# Mutating an antibody Fv against the cation-independent mannose-6-phosphate receptor

Our target was a segment of the cation-independent mannose-6-phosphate receptor (UniProt P08169).

The target, whose residues carry no prefix: LLCGVSDGKQRFDLSALARHSELEQNWEAVDGSQREAEKKHFFINICHRVLQTGQARGCPEDAAVCAVDKNGSKNLGRFISSPTREKGNIQLSYSDGDECGGGQKIITNITLMCKPGDLESAPVLTTSRADGCFYEFEWRTAAACVL

The starting Fv, numbered sequentially along its heavy (H:) and light (L:) chains: VH: QVQLVQSGAEVKKPGASVKVSCKAFGYTFTDYYLHWVRQAPGQGLEWVGWINPNSGGTNYAQKFKGRVTMTRDTSISTAYMELSRLRSDDTAVYYCARDEGYSYGFFDYWGQGTMVTVSS VL: DIQMTQSPSSVSASVGDRVTIACRASQSISSYLNWYQQRPGKAPQLLIYAASSLQSGVPSRFSGSGSGTDFTLTINSLQPEDFATYYCQQDYRIPYTFGGGTKLEIK

A model of the two together, with the target as the first chain:
Amino acid sequence: LLCGVSDGKQRFDLSALARHSELEQNWEAVDGSQREAEKKHFFINICHRVLQTGQARGCPEDAAVCAVDKNGSKNLGRFISSPTREKGNIQLSYSDGDECGGGQKIITNITLMCKPGDLESAPVLTTSRADGCFYEFEWRTAAACVL
Amino acid sequence: QVQLVQSGAEVKKPGASVKVSCKAFGYTFTDYYLHWVRQAPGQGLEWVGWINPNSGGTNYAQKFKGRVTMTRDTSISTAYMELSRLRSDDTAVYYCARDEGYSYGFFDYWGQGTMVTVSS
Amino acid sequence: DIQMTQSPSSVSASVGDRVTIACRASQSISSYLNWYQQRPGKAPQLLIYAASSLQSGVPSRFSGSGSGTDFTLTINSLQPEDFATYYCQQDYRIPYTFGGGTKLEIK
Repeated sequence: LLCGVSDGKQRFDLSALARHSELEQNWEAVDGSQREAEKKHFFINICHRVLQTGQARGCPEDAAVCAVDKNGSKNLGRFISSPTREKGNIQLSYSDGDECGGGQKIITNITLMCKPGDLESAPVLTTSRADGCFYEFEWRTAAACVL
Repeated sequence: QVQLVQSGAEVKKPGASVKVSCKAFGYTFTDYYLHWVRQAPGQGLEWVGWINPNSGGTNYAQKFKGRVTMTRDTSISTAYMELSRLRSDDTAVYYCARDEGYSYGFFDYWGQGTMVTVSS
Repeated sequence: DIQMTQSPSSVSASVGDRVTIACRASQSISSYLNWYQQRPGKAPQLLIYAASSLQSGVPSRFSGSGSGTDFTLTINSLQPEDFATYYCQQDYRIPYTFGGGTKLEIK
């Protein structure tokens, strides 16, 4: 597995976003559209499983994205595919998450978009499918810029 | 008034199983994780695992995986811990304890404890 | 697993004394450190969470400090009811682990 993508002319490397050490923190997003008791917190890592620390300490060991709420924690997808180029952006597709009904397993896509000079941004939840089987985040970051 | 009331003391032989209950009063049972923590006589505290009473989901310390099962009955606000293949070093007081919220990890209310004695 | 080391293992002090108990984690746990009091024959009771936050109903003579690996519990004016064993506990990652305890004896 690679934490980058090359199309022969341009190279991209997402490694700066990876969190490997318990001294670091997962990236976070919150679904603020829900009532307080039903709010989900999302813990996200790039090219690596989430760190099981703080409020993410109950997350499944192999999750690259983990949702936490009053019901517990869920695996929203694993890092088992390398990032790809998608319509000028970079996409990470985390798959093989927890079961979500009908024999399906949860998938999470992260679309990373170049924003020069900004390494302090955060992923933003853009899609949460009603059947609980698909999540989509967008992330504007300098890490997604061509090398 | 938040209260956790546990089942009475048990005496067991090696190889048997024990099931300890913990009934919750004074709060919404399904909103708070419950943990099990044990204390051997004269010794310190050891975390066994947690259960999310809302979902039934559990997490166990590695040394107990395969021997411990945590369950609950939401209709009577009661959690259970069953420990199988008992050994003499399982002799301890077993406490249930409420997590202050979901996944916070500090225990604001404790049951009175259940002494489990394993002797031949 | 994260090991929690308490010192001293026991201490004798007089009513009115200031007592400090130390807790050290084998790796950084940020501020995910809690303190409990256990009186003889009773269940533990939460004193302090998140290293320094005082639990509701706990007397203000108790305080906690520290972050990372080194933490302290301080009792500023020891009272007779403070005779107990004190435990630190990390909730940074599972398995949650406790220190070995510090037994406080009143002279």

Every structure and outcome here was predicted by a structural model, and none was verified by experiment.

## H:S103D and L:D91S

We began with S to D at position H:103 and D to S at position L:91. The template, meaning the best design so far, was the starting Fv, which could not be placed reliably on the target, so the old contacts were unknown.

For predicted binding, the direction of change was none. The variant was just as hard to place, leaving no contacts to interpret, and the template stayed.

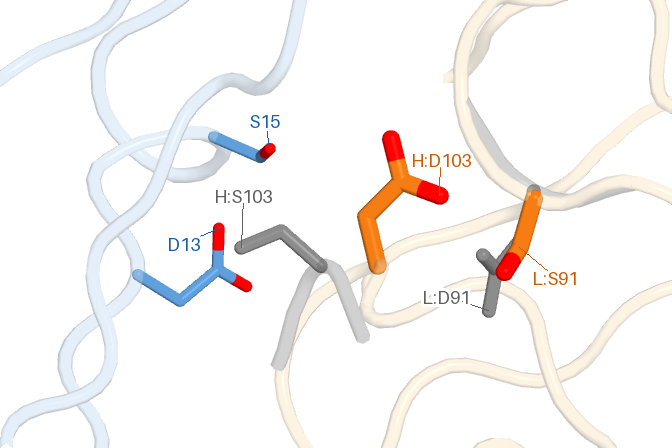
H:S103D and L:D91S are overlaid near target D13 and S15, with old side chains gray, new ones orange and target residues blue. The close-ups each come from a single predicted structure, whose polar contacts are dashed; some don't hold up in repeat predictions, and the text doesn't count them.

## H:N59Y and L:D91S

Next came N to Y at position H:59, in CDR-H2, again with D to S at L:91. Neither old residue had a known partner.

Following these mutations, the target was predicted to be bound as poorly as by the template. An extra aromatic ring and one less acid were apparently not enough to settle the Fv.

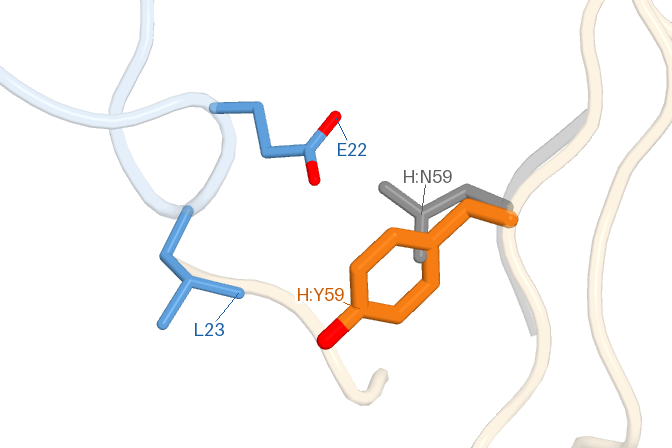
H:N59Y is overlaid beside target E22 and L23.

## H:N52S, H:Y104E and L:Y92S

This variant combined N to S at position H:52, Y to E at H:104 and Y to S at L:92, all sites with unknown contacts.

The substitutions were neutral with respect to predicted affinity. No dependable binding mode emerged to tell us why, and we kept the starting Fv.

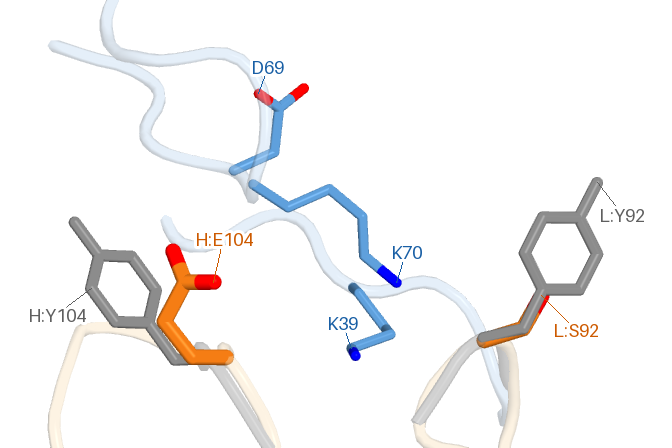
L:Y92S and H:Y104E are overlaid with target K39, D69 and K70.

## H:Y33W and L:D91S

Here Y to W at position H:33, in CDR-H1, accompanied D to S at L:91. We could not say what either original residue touched.

In this binder, the pair did not alter modelled binding. The larger ring left the placement unresolved, and neither mutation was retained.

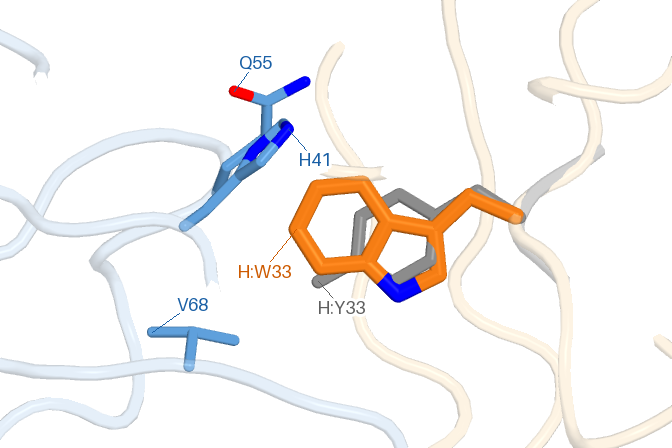
H:Y33W is overlaid near target H41, Q55 and V68.

## H:E100D, H:G101F and L:D91S

Two CDR-H3 mutations, E to D at position H:100 and G to F at H:101, came with D to S at L:91. Again, the old contacts were unknown.

Our model estimated that the trio greatly boosted binding, and this variant became the template. H:F101 lay against target G58 and G72, while the backbones of H:F101 and L:S91 both hydrogen-bonded to target R57. H:D100 had no persistent partner.

Glycines leave their backbone exposed, so they plausibly offered the ring a flat resting place. Serine at L:91 had not sufficed in earlier combinations, which pointed toward the heavy-chain pair without separating their contributions.

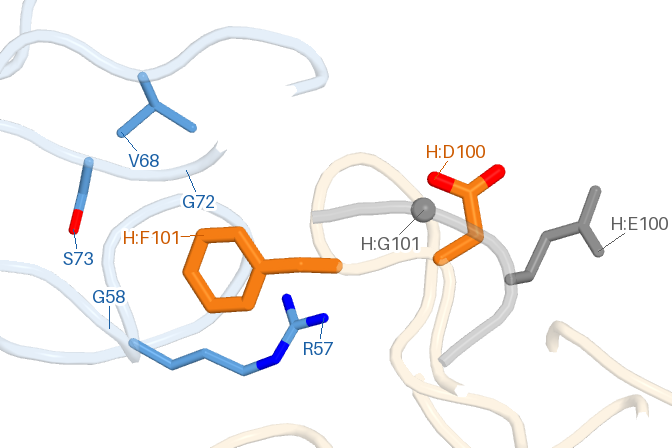
H:G101F and H:E100D are overlaid with target R57, G58, V68, G72 and S73.

## H:D100E and H:F101A

We then had D to E at position H:100 and F to A at H:101. The aspartate had made no lasting contact, whereas the phenylalanine had touched target R57, G58 and G72.

For predicted binding, the direction was steeply downward. The Fv no longer docked convincingly, so the template stood. A methyl group probably could not replace the ring's packing, although the accompanying mutation prevented a clean attribution.

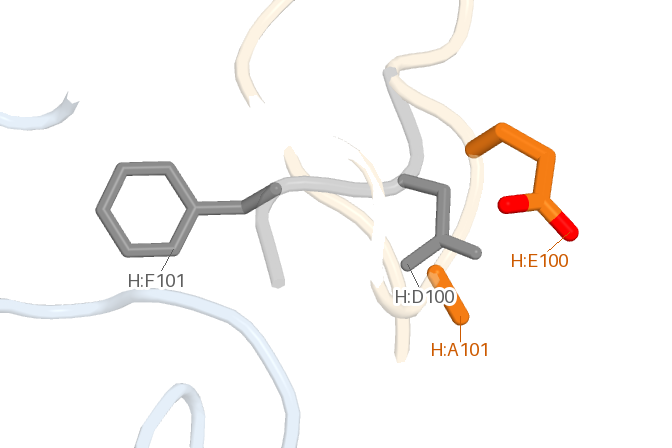
H:F101A and H:D100E are overlaid, with no target residue near enough to draw.

## H:G57R, H:D99E, H:D100E, H:F101G and L:I94F

This variant carried G to R at position H:57, D to E at H:99, D to E at H:100, F to G at H:101 and I to F at L:94. Of the old residues, only H:F101 had engaged the target steadily, while L:I94 had grazed target R57.

Following these mutations, the target was predicted to be bound better than by the template, and all five went forward. H:E99 formed a salt bridge with target R57, and L:F94 rested against that same arginine. The other three had no stable contacts, and H:W50 lost its packing against target G58.

Glutamate reaches one methylene farther than aspartate, and aromatic faces pair well with arginine's flat, charged tip. Together, these likely made up for the missing ring at H:101.

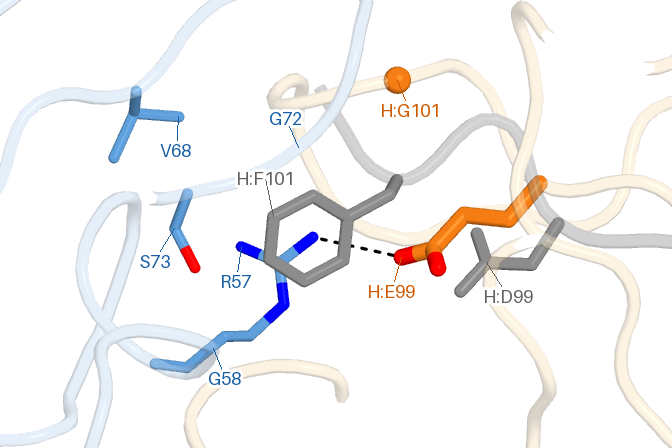
H:F101G and H:D99E appear with target R57, G58, V68, G72 and S73.

## L:F94I

A single mutation followed, F to I at position L:94, where the ring had lain against target R57.

The substitution reduced predicted affinity, so phenylalanine stayed. Isoleucine only brushed the arginine. H:Y33 gained hydrogen bonds to target S73 and H:W50 returned to target G58, but these did not compensate. Here we had one position in isolation, and it suggested that a flat ring suited the arginine better than a branched aliphatic group.

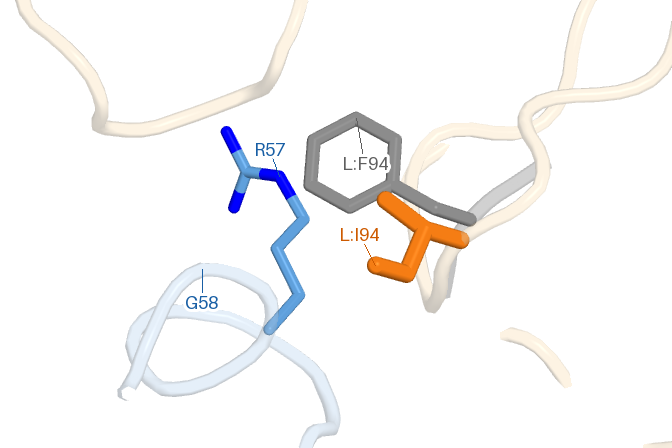
L:F94I appears beside target R57 and G58.

## H:E99D and L:F94I

The next variant paired E to D at position H:99 with F to I at L:94. Both old side chains had held target R57, one by charge and one by packing.

In this binder, the pair sharply reduced modelled binding and was dropped. No reliable placement remained. Since L:F94I alone had cost less, the shorter acid appeared to add damage of its own, probably by falling short of the arginine.

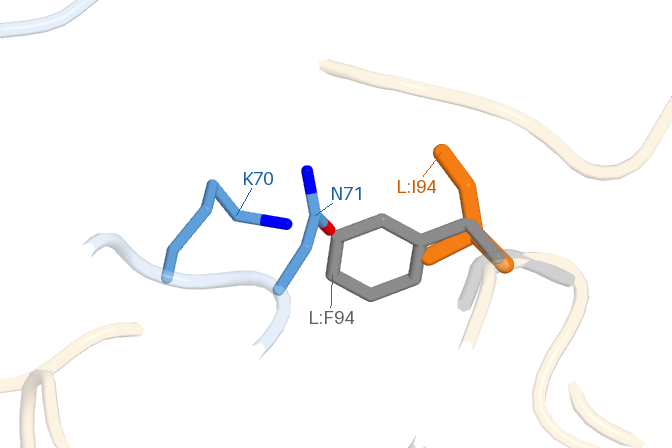
L:F94I is overlaid near target K70 and N71.

## H:Y104E, L:Y32H and L:R93Y

Then came Y to E at position H:104, Y to H at L:32 and R to Y at L:93. H:Y104 had skimmed target R57. L:Y32 had covered target G54 and hydrogen-bonded to the Q55 backbone, and L:R93 had leaned on target E22 in a salt bridge.

Our model estimated that these mutations severely diminished binding, and the template was unchanged. The Fv lost its defined orientation. Removing a charge pair while shrinking a packed ring was a plausible cause, but we could not single out any one mutation.

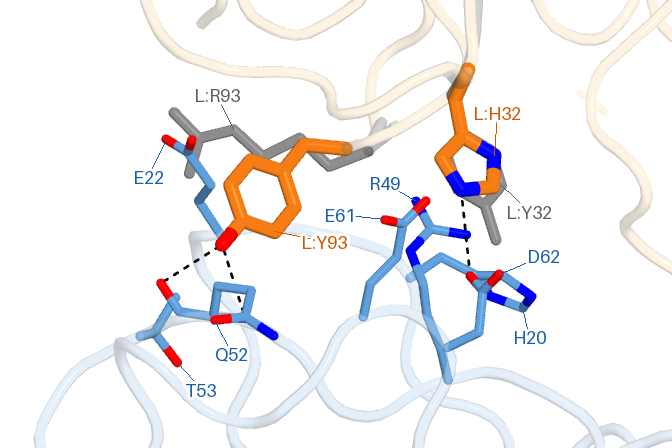
L:R93Y and L:Y32H are overlaid among target residues including E22, Q52 and T53.

## H:G101D and L:F94I

Here G to D at position H:101 joined F to I at L:94. The glycine had lacked a regular partner, and the phenylalanine had pressed against target R57.

Predicted binding moved in neither direction to speak of, so we kept the template. H:D101 made no firm contact, and L:I94 hardly reached the arginine. Elsewhere, H:W50 met target G58, and H:R57 hydrogen-bonded to target G58 and S73. Hydrogen bonds from H:S103 to target R57, and from L:Q27 and L:Y92 to target E22, disappeared.

The aspartate therefore seemed to offset the cost of isoleucine indirectly, perhaps by shifting how the Fv sat.

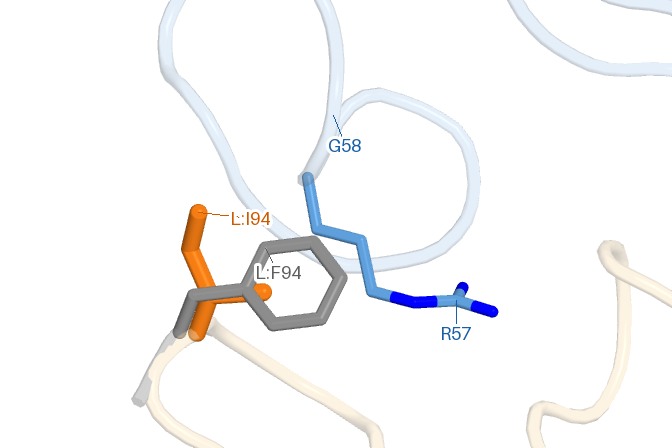
L:F94I is shown with target R57 and G58.

## H:G101W and H:S103T

This variant made G to W at position H:101 and S to T at H:103. The glycine had no consistent contact, while the serine's backbone had hydrogen-bonded to target R57.

Following these mutations, the target was expected to be bound better than by the template, and both were carried forward. H:W101 settled against target G72 and bonded to target R57 through its own backbone. H:T103 only lightly touched target Q55 and R57, but the H:Y102 backbone gained a hydrogen bond to target Q55.

The echo of H:F101 suggested that a ring suited this glycine-lined surface, though threonine might also have helped shape the loop.

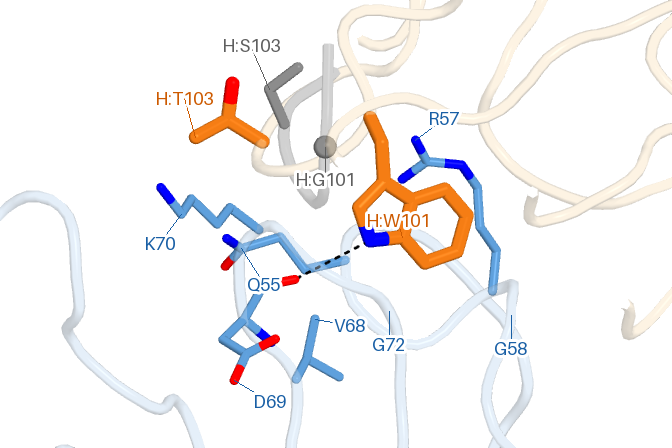
H:G101W and H:S103T appear among target residues including Q55, R57, G58 and G72.

## L:S28Y

In CDR-L1, we had S to Y at position L:28, where serine had made no sustained contact.

The substitution was essentially neutral for predicted affinity and was not kept. The tyrosine packed against the target's leucine L23, and H:D31 gained a salt bridge to target K70. The contacts did not explain why these additions brought no benefit.

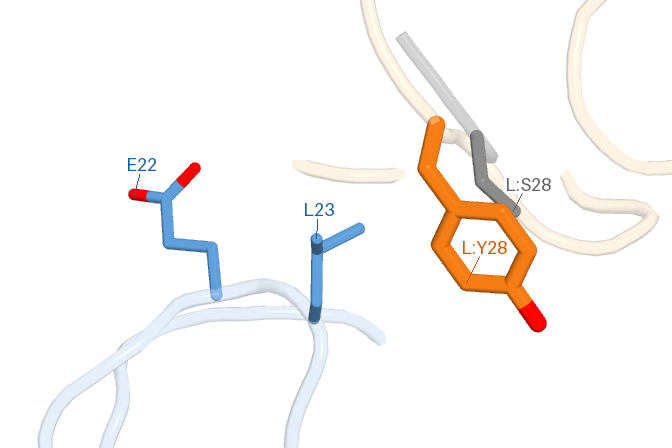
L:S28Y appears beside target E22 and L23.

## H:N59R and L:R93K

Next were N to R at position H:59 and R to K at L:93. The asparagine had no settled partner, while the arginine had packed against target E22 and T53 and formed a salt bridge with the former.

In this binder, the pair left computed binding about the same, and the template remained. L:K93 preserved both interactions with target E22, though not the T53 contact, so positive charge may have been what mattered there.

H:R59 and H:W101 gained hydrogen bonds to the target backbone at C59 and K70, respectively. Meanwhile, H:N52 let go of target N71, and H:Y102 of target Q55 and D69. The gains and losses plausibly cancelled.

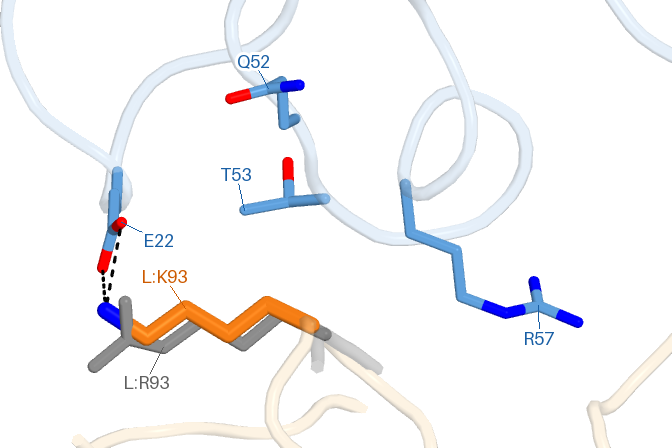
L:R93K appears with target E22, Q52, T53 and R57.

## L:S30R and L:F94I

This variant combined S to R at position L:30 with F to I at L:94. The serine had no regular contact, and the ring had rested on target R57.

Our model estimated that the pair diminished binding, so neither was adopted. L:R30 merely grazed target Q25, as L:I94 did target R57. H:N54 gained a hydrogen bond to the backbone of target N71, but L:S91 lost its bond to target R57. As with L:F94I alone, a looser hold on that arginine was the likely reason.

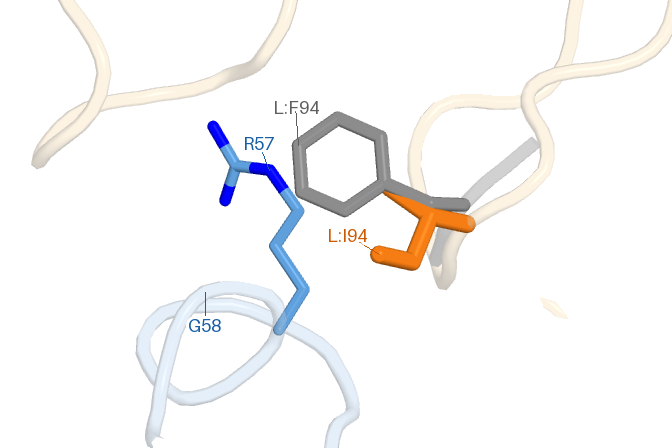
L:F94I is drawn next to target R57 and G58.

## What the predictions favored

The best design overall was the template established by H:G101W and H:S103T: VH: QVQLVQSGAEVKKPGASVKVSCKAFGYTFTDYYLHWVRQAPGQGLEWVGWINPNSGRTNYAQKFKGRVTMTRDTSISTAYMELSRLRSDDTAVYYCAREEWYTYGFFDYWGQGTMVTVSS VL: DIQMTQSPSSVSASVGDRVTIACRASQSISSYLNWYQQRPGKAPQLLIYAASSLQSGVPSRFSGSGSGTDFTLTINSLQPEDFATYYCQQSYRFPYTFGGGTKLEIK

It also carried H:G57R, H:D99E, L:D91S and L:I94F. Its predicted binding was far better than that of the starting Fv, although the interface was modelled with only moderate confidence.

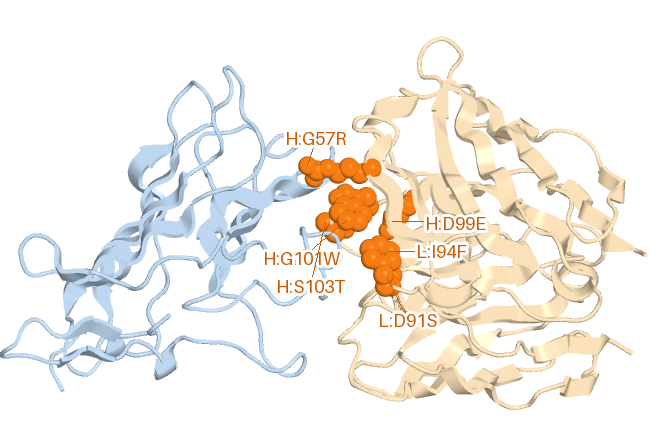
The whole final complex shows the target in pale blue, the binder in pale orange and side chains that differ from the start as orange spheres.

So what did this target want? Above all, the predictions favored surrounding target R57: a long acid at H:99, an aromatic ring at L:94, packing and a hydrogen bond from L:Y96, and backbone hydrogen bonds from L:S91 and H:W101. An aromatic side chain at H:101, lying on target G72, featured in two improvements, although glycine was workable alongside H:E99 and L:F94.

Around that center, the modelled light chain met target E22 with a positive residue at L:93, either arginine or lysine, supported by L:Q27. The tyrosines L:Y32 and L:Y92 covered target T53 to Q55. On the heavy chain, H:Y102 engaged target K39, Q55, D69 and K70, H:N52 bonded to the backbone of target N71, and H:R57 paired with target D98.

The predictions argued against shortening the acid at H:99, giving up the ring at L:94, or replacing H:Y104, L:Y32 and L:R93 together. Extra peripheral contacts earned little, and no design lacking all three of H:E99, L:F94 and a ring at H:101 found a reliable place on the target.